# Minibinder variants against RpoD

The target is RNA polymerase factor sigma-70 RpoD from Bacillota.

Target sequence: MHQATLFNNLNKEKVLDVQGHVKQEDFTYIFEVYYKRVYNYIYYRVNCHYTAEDLTSKVFEKIIIKKHTYSDKKSPFEVWVFAIARNAINDYFRSIKKHNLFSIDAIKELVSRKKTPEDIMVGLDTKDELLEALNTLDERDRNIVALKFGAELKNKEIADILHITESNVGVIIYRSMKKLKKEIEREG

Starting binder: SDRELLAILLKAYFGYKAKAIKILNNDEELSEETRREVRRIIKILMRLKDAIEEVRERIRRAQ

In silico complex, binder last:
Amino acid sequence: MHQATLFNNLNKEKVLDVQGHVKQEDFTYIFEVYYKRVYNYIYYRVNCHYTAEDLTSKVFEKIIIKKHTYSDKKSPFEVWVFAIARNAINDYFRSIKKHNLFSIDAIKELVSRKKTPEDIMVGLDTKDELLEALNTLDERDRNIVALKFGAELKNKEIADILHITESNVGVIIYRSMKKLKKEIEREG
Amino acid sequence: SDRELLAILLKAYFGYKAKAIKILNNDEELSEETRREVRRIIKILMRLKDAIEEVRERIRRAQ
């Protein structure tokens, strides 16, 4: 008997009930554990609460609908979750670019997001400083920083999602953190 | 009081969570209308969790 077959059956029992259906409590576990990390990852990429909230809901809809297709042979569950989140962000950016042929200024406005007087009065300046510093990173470096600190992923997990080496992830994080620290100090 | 507010928020949270679970137990492929409803419920759950967290922190700081 091949050991891989036995091992796979034991892993299915951890995720499935005795009838082979996804356990009812899996939604609670998945949402409770991941919702803030998914939201924070997306927010660091799109710099808009409404957009981050909307995309997070789409991520969890996809997780719920597709979790019976998940295979631990192919990836750890966290890697699978944040790969779905990354794809949702990429789809969003592609959608904006495709649909804004007549309003390039609208795209720039969305990226730079202006403060309202109410935002200033409630003390949102600290978030704005971090988000503005994140704009100085190119999209690859911003994505890696968002995965590391928004999603709270380990460097190996980030490497698996992005198909780069763990060493490269570490170098990029180190350089990006130095750049962000310099930018925040310059603005402060 | 913040303890009474917390109880109200928790009741609403568990109510919406039960609604989401009921939808997920449906064996049929979800229609677009049902998918939109699931996304709406997920947004409500996010807002409730944030509010619950905030109220719990206020209670903790007052002690």

Every structure and binding outcome here comes from computation, with no experimental measurement behind it.

## Helix contacts around target Thr28 and Glu61

Due to Lys17→Tyr, the interaction is predicted to weaken. In the starting design, which is the running best, Lys17 on binder helix 1 rests against target Thr28. The tyrosine candidate cannot be placed reliably on the target. A rigid ring may fit this spot less easily than lysine's flexible chain.

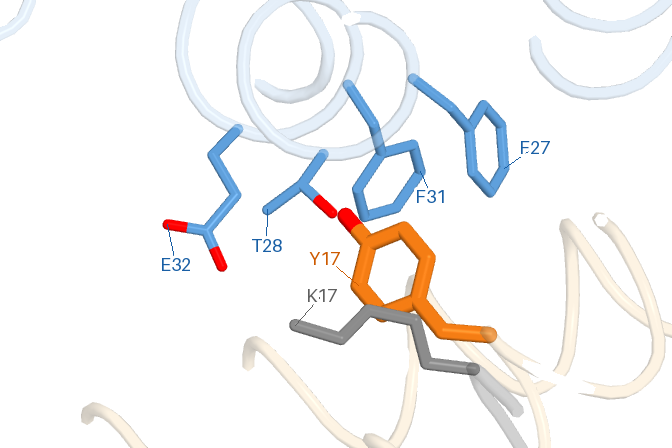
Lys17→Tyr, with the old side chain gray, the new one orange, and target Phe27, Thr28, Phe31 and Glu32 blue. Here and below, any dashes link polar atoms that lie close in one sampled model; the text counts only contacts that most of the models share.

Candidate Arg35→Ala. Predicted outcome: a large loss of affinity. Arg35 on binder helix 2 lies across target Glu61 and Ile65, and the candidate has no dependable bound model. Alanine suits a helix, but its methyl group probably cannot cover the surface that arginine reaches.

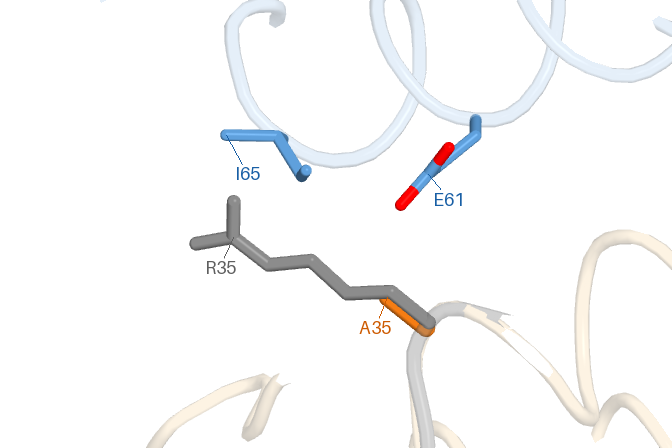
Arg35→Ala beside target Glu61 and Ile65.

Arg39→Glu — computed call: far worse. One turn along, binder Arg39 contacts target Ser57 and Lys58 and forms a salt bridge with target Glu61. The candidate's placement is uncertain, but reversing the charge would trade that attraction for repulsion between acids.

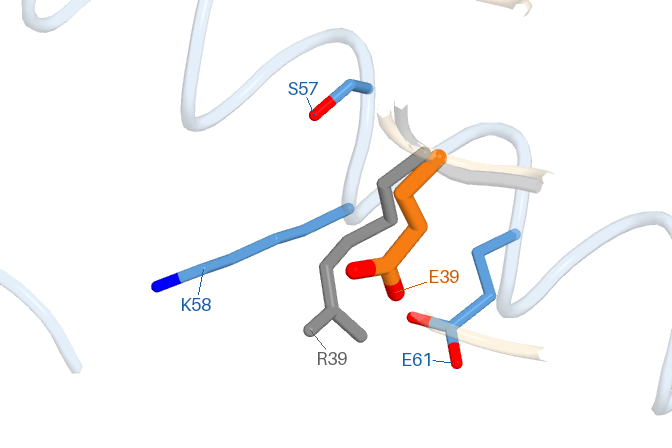
Arg39→Glu overlaid on the earlier pose, with target Ser57, Lys58 and Glu61.

With Ile21→Met, the modelled interaction is essentially undisturbed. Ile21 on binder helix 1 only grazes target Thr28, whereas the longer methionine settles against target Glu25 and Thr28. The added contact with these polar residues brings no clear benefit, so isoleucine stays.

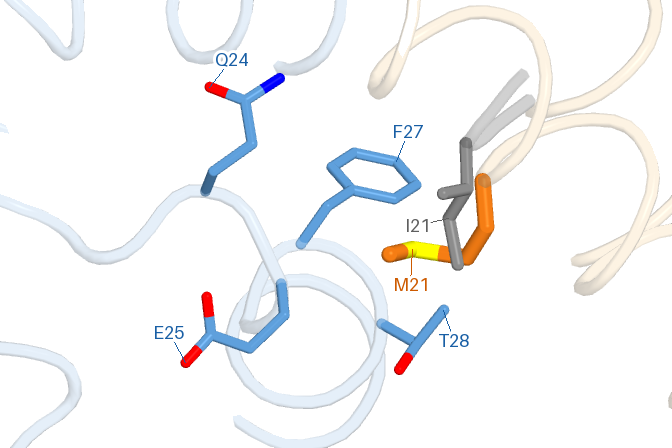
Ile21→Met near target Gln24, Glu25, Phe27 and Thr28.

## Along the face of helix 2

Candidate Arg35→Asn/Met46→Leu. Predicted outcome: a steep drop in affinity. In the running best, Arg35 reaches target Glu61 and Ile65, while Met46 nestles among target Phe31, Tyr35, Glu53 and Thr56. No convincing complex emerges for the candidate. Both replacements have less reach, and leucine is also branched, but their effects cannot be separated.

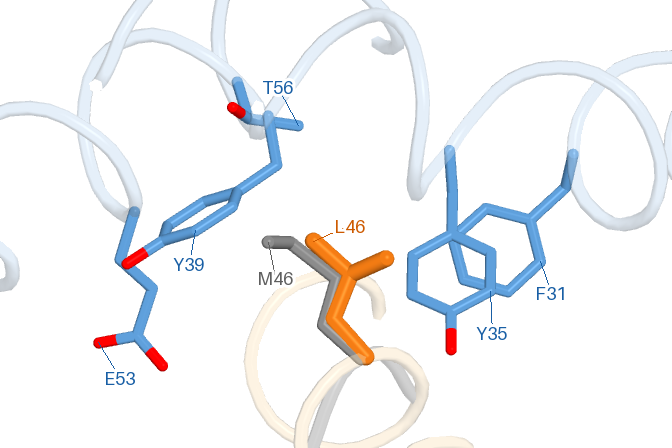
Met46→Leu superimposed on the earlier pose, among target Phe31, Tyr35, Tyr39, Glu53 and Thr56.

Leu45→Tyr — modelled call: far worse. Binder Leu45 makes a hydrophobic contact with target Phe31, and with tyrosine the binding arrangement is unresolved. Aromatic rings can pair well, but here the extra bulk or the polar hydroxyl may be hard to accommodate.

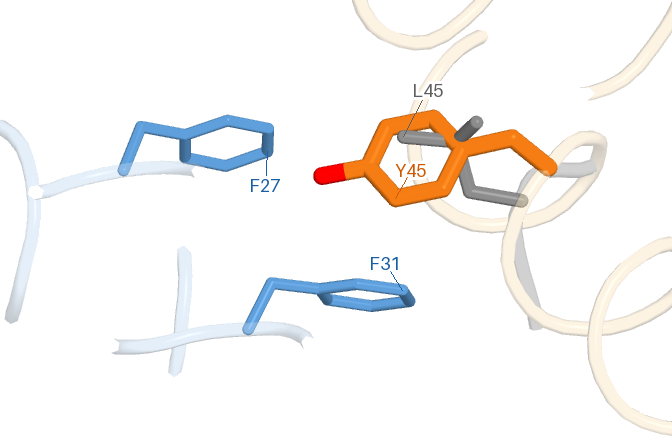
Leu45→Tyr laid over the earlier pose, beside target Phe27 and Phe31.

Due to Arg47→His/Asp50→Val, the predicted interaction is undermined. Binder Arg47 forms a salt bridge with target Glu53, and binder Asp50 pairs with target Lys36 while hydrogen bonding to target Tyr35. The candidate gives no trustworthy geometry. Mostly neutral histidine and nonpolar valine would be unlikely to preserve these links, though either mutation could account for the loss.

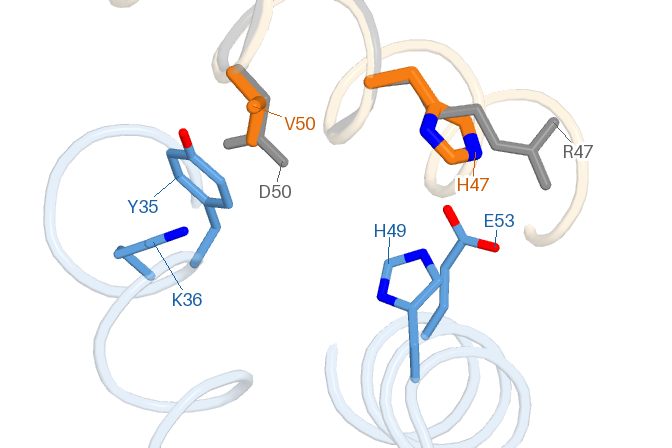
Arg47→His/Asp50→Val on the earlier pose, with target Tyr35, Lys36, His49 and Glu53.

Candidate Arg35→Asn/Arg47→Tyr. Predicted outcome: much lower affinity. The binder gives up the arginines facing target Glu61 and Glu53, and its position becomes uncertain. Neither mutation is isolated, although every candidate that shortens Arg35 has fared very poorly, which suggests that its length or charge matters.

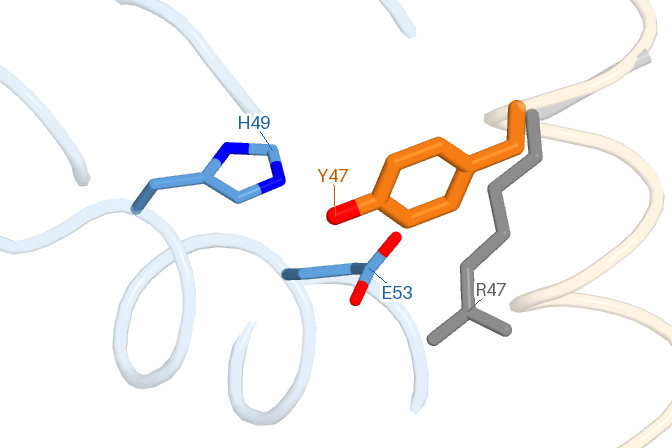
Arg47→Tyr overlaid on the earlier pose, near target His49 and Glu53.

## The target's aromatic patch and its polar borders

Lys17→Met — computed call: better. Methionine keeps lysine's contact with target Thr28 and adds one with target Phe27. Flexible like lysine but uncharged, it plausibly adapts to this hydrophobic surface in a way the stiffer, bulkier tyrosine cannot. This candidate becomes the running best.

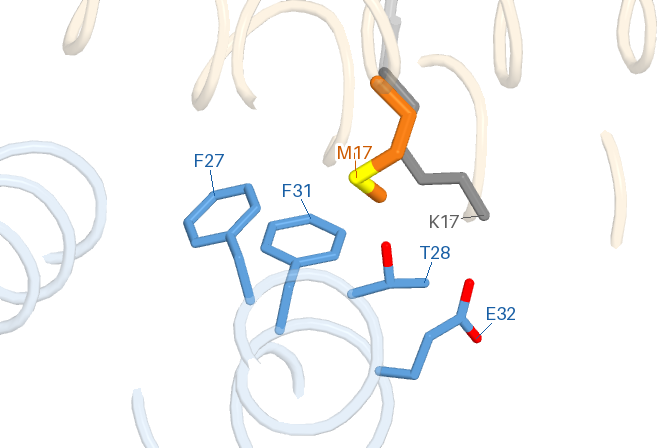
Lys17→Met with target Phe27, Thr28, Phe31 and Glu32.

Due to Ile42→Asn, the interaction is expected to weaken sharply. In the running best, Ile42 sits midway along helix 2 against target Ser57 and Phe60. The candidate cannot be docked with confidence. An amide buried beside phenylalanine would probably shed water without finding enough hydrogen bonds in return.

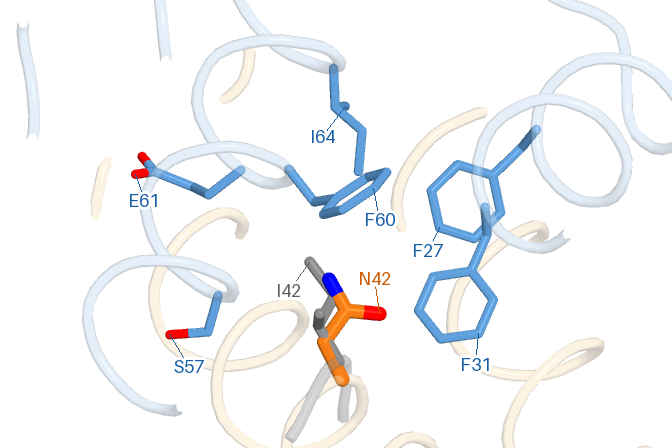
Ile42→Asn on the earlier pose, surrounded by target Phe27, Phe31, Ser57, Phe60, Glu61 and Ile64.

Candidate Lys43→Glu. Predicted outcome: a large loss of affinity. Binder Lys43 lies along target Asp54 and Ser57, forming a salt bridge with the aspartate. No reliable complex is found with glutamate. As at binder position 39, the likely problem is an acid placed opposite another acid.

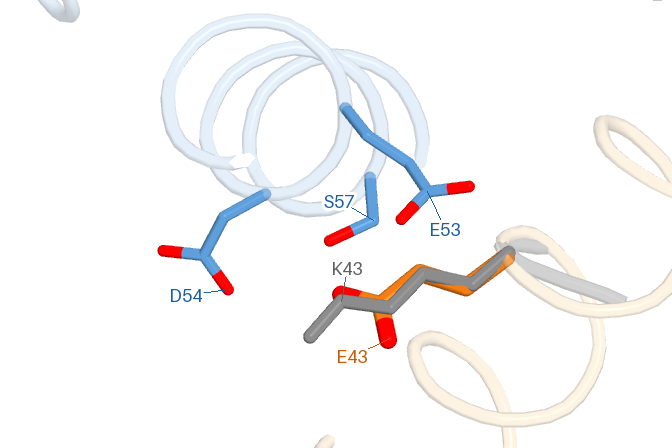
Lys43→Glu superimposed on the earlier pose, with target Glu53, Asp54 and Ser57.

Phe14→Asn/Asp50→Leu — modelled call: better. Binder position 14 has no consistent target contact before or after. Leu50 has none either, giving up the aspartate's bonds to target Tyr35 and Lys36. The binder's own Glu53 now pairs with target Lys36, while binder Met46 loses touch with target Tyr35. The new salt bridge may compensate in part, but the contacts do not explain the gain, and neither mutation can be credited alone. Both enter the running best.

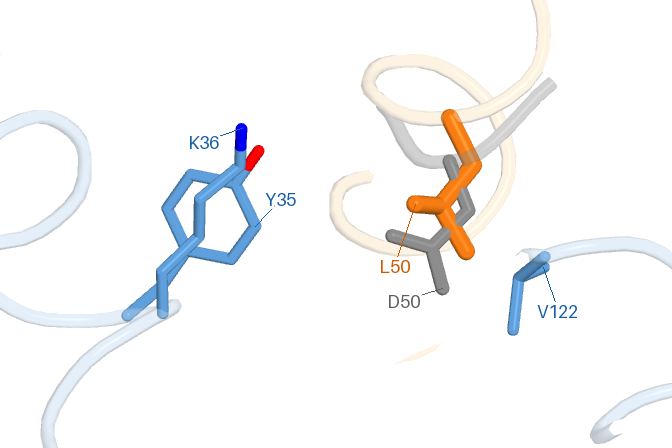
Asp50→Leu with target Tyr35, Lys36 and Val122.

Due to Ala20→Gln/Arg56→Leu, the computed interaction is severely undermined. Binder Ala20 just brushes target Phe27, and binder Arg56 has no lasting contact with the target. The candidate yields no credible bound arrangement. Glutamine may crowd a space suited to alanine, or losing arginine may affect the binder's charge or fold, but the contacts leave the cause open.

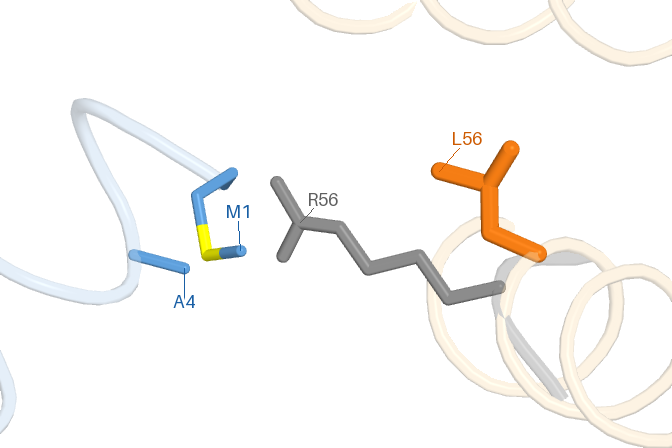
Arg56→Leu laid over the earlier pose, with target Met1 and Ala4.

## Opposite target Glu61 and Glu32

Candidate Arg39→His. Predicted outcome: loss of affinity. Histidine stays against target Ser57 and Lys58 and hydrogen bonds to Ser57 and the backbone of target Asp54, but the salt bridge to target Glu61 disappears. On binder helix 1, Met17 gains contact with target Gln24, Asn25 bonds to the backbone of target Val22, and Ile21 replaces Leu24 against target Phe27. These additions apparently fall short of what is lost. Together with the glutamate result, this points to a need for a long, positive side chain.

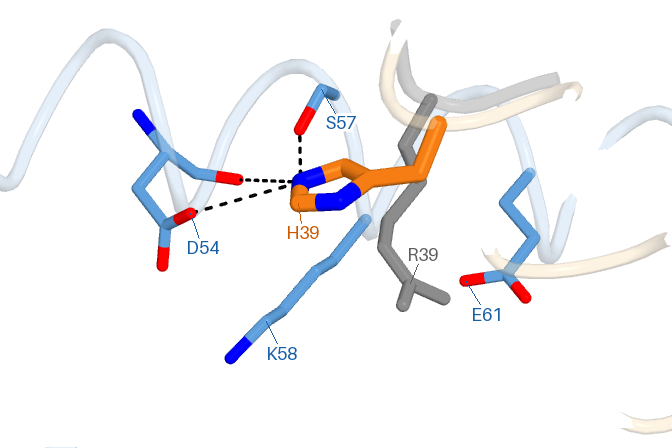
Arg39→His beside target Asp54, Ser57, Lys58 and Glu61.

Tyr13→Arg — computed call: far worse. Binder Tyr13 leans on target Phe31 and hydrogen bonds to target Glu32. Arginine makes a salt bridge with Glu32 but leaves Phe31. Elsewhere, binder Met17 picks up target Gln24 and binder Ile21 meets target Val22 and Phe27, while binder Leu24 and Met46 lose target Phe27 and Tyr39, respectively. A charge pair seems a poor substitute for a ring that offers both packing and a hydrogen bond.

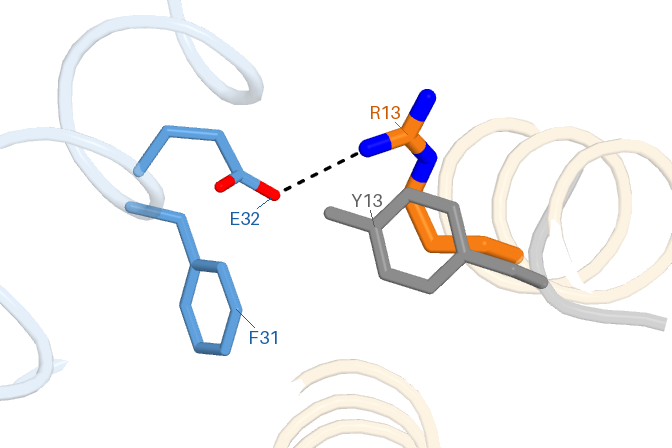
Tyr13→Arg facing target Phe31 and Glu32.

## Helix 1 and the surface around target Lys67

Due to Leu24→Tyr, the predicted interaction is reinforced. Near the end of binder helix 1, Leu24 touches target Phe27, Ile64 and Lys67, with backbone hydrogen bonds to target Gln24 and Lys67. Tyrosine retains these contacts except the bond to Gln24, which it now lies against. Binder Asn25 also meets target Gln24, and binder Asp27 hydrogen bonds to target His68. The broader coverage plausibly outweighs a new close approach between the positive charges of binder Arg35 and target Lys62. Tyr24 joins the running best.

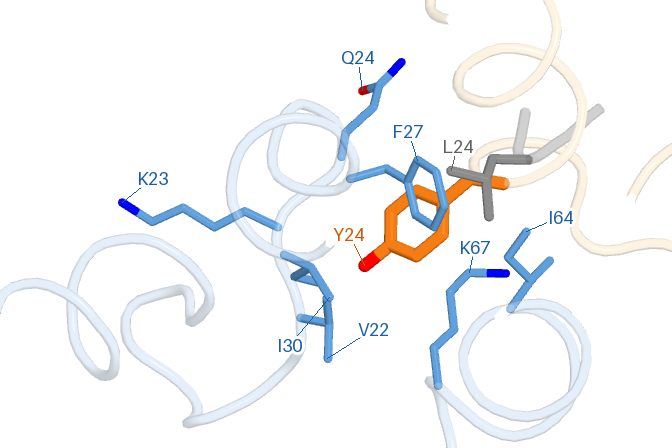
Leu24→Tyr among target Val22, Lys23, Gln24, Phe27, Ile30, Ile64 and Lys67.

Candidate Tyr13→Lys/Tyr24→Met. Predicted outcome: loss of affinity. Like arginine before it, binder Lys13 pairs with target Glu32 and gives up target Phe31. Binder Met24 keeps the same partners as tyrosine, although the bond from binder Asp27 to target His68 is lost. The earlier result makes position 13 a reasonable suspect, but both mutations may contribute, and neither is kept.

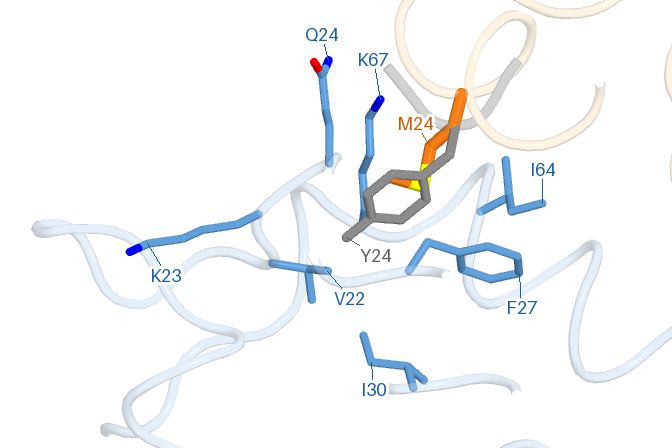
Tyr24→Met among target Val22, Lys23, Gln24, Phe27, Ile30, Ile64 and Lys67.

## The whole interface

The best design overall carries Phe14→Asn/Lys17→Met/Leu24→Tyr/Asp50→Leu. It is predicted to bind far better than the start, and its interface is modelled with confidence.

Final binder: SDRELLAILLKAYNGYMAKAIKIYNNDEELSEETRREVRRIIKILMRLKLAIEEVRERIRRAQ

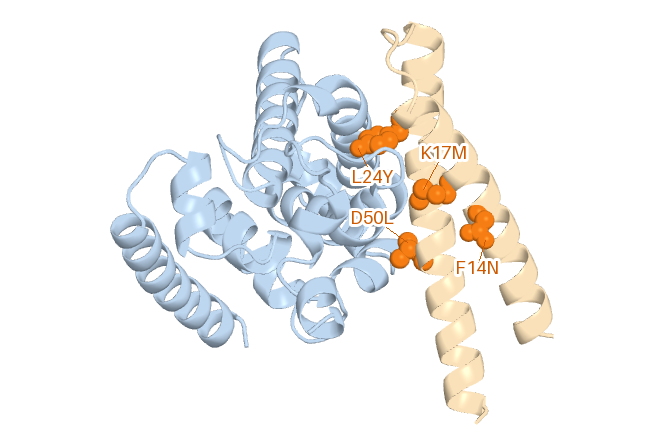
The final complex, with the target pale blue, the binder pale orange, and side chains that differ from the start as orange spheres.

The predictions favor a binder that covers target Phe27, Phe31 and Phe60 with well-fitted hydrophobic side chains. On binder helix 1, that means a flexible, nonpolar methionine at 17, a tyrosine at 13 that also bonds to target Glu32, and a broad tyrosine at 24 beside target Ile64 and Lys67. On binder helix 2, it means aliphatic Ile42 and Leu45. The binder's small Ala20 and long Met46 also belong to this surface, though each is changed only alongside another mutation.

Beside that patch, the predictions favor long, positive side chains at binder positions 35, 39 and 43, facing target Glu61 and Asp54. Binder Arg47 extends the pattern to target Glu53, on less direct evidence, whereas binder Asp50 is dispensable, at least in combination with Asn14.

The changes to avoid in the binder, by these predictions, are acids at 39 or 43, shorter residues at 35 or 39, a polar amide at 42, tyrosine at 17 or 45, and a positive chain in place of the ring at 13. A new hydrogen bond or salt bridge is best judged against the contacts it displaces.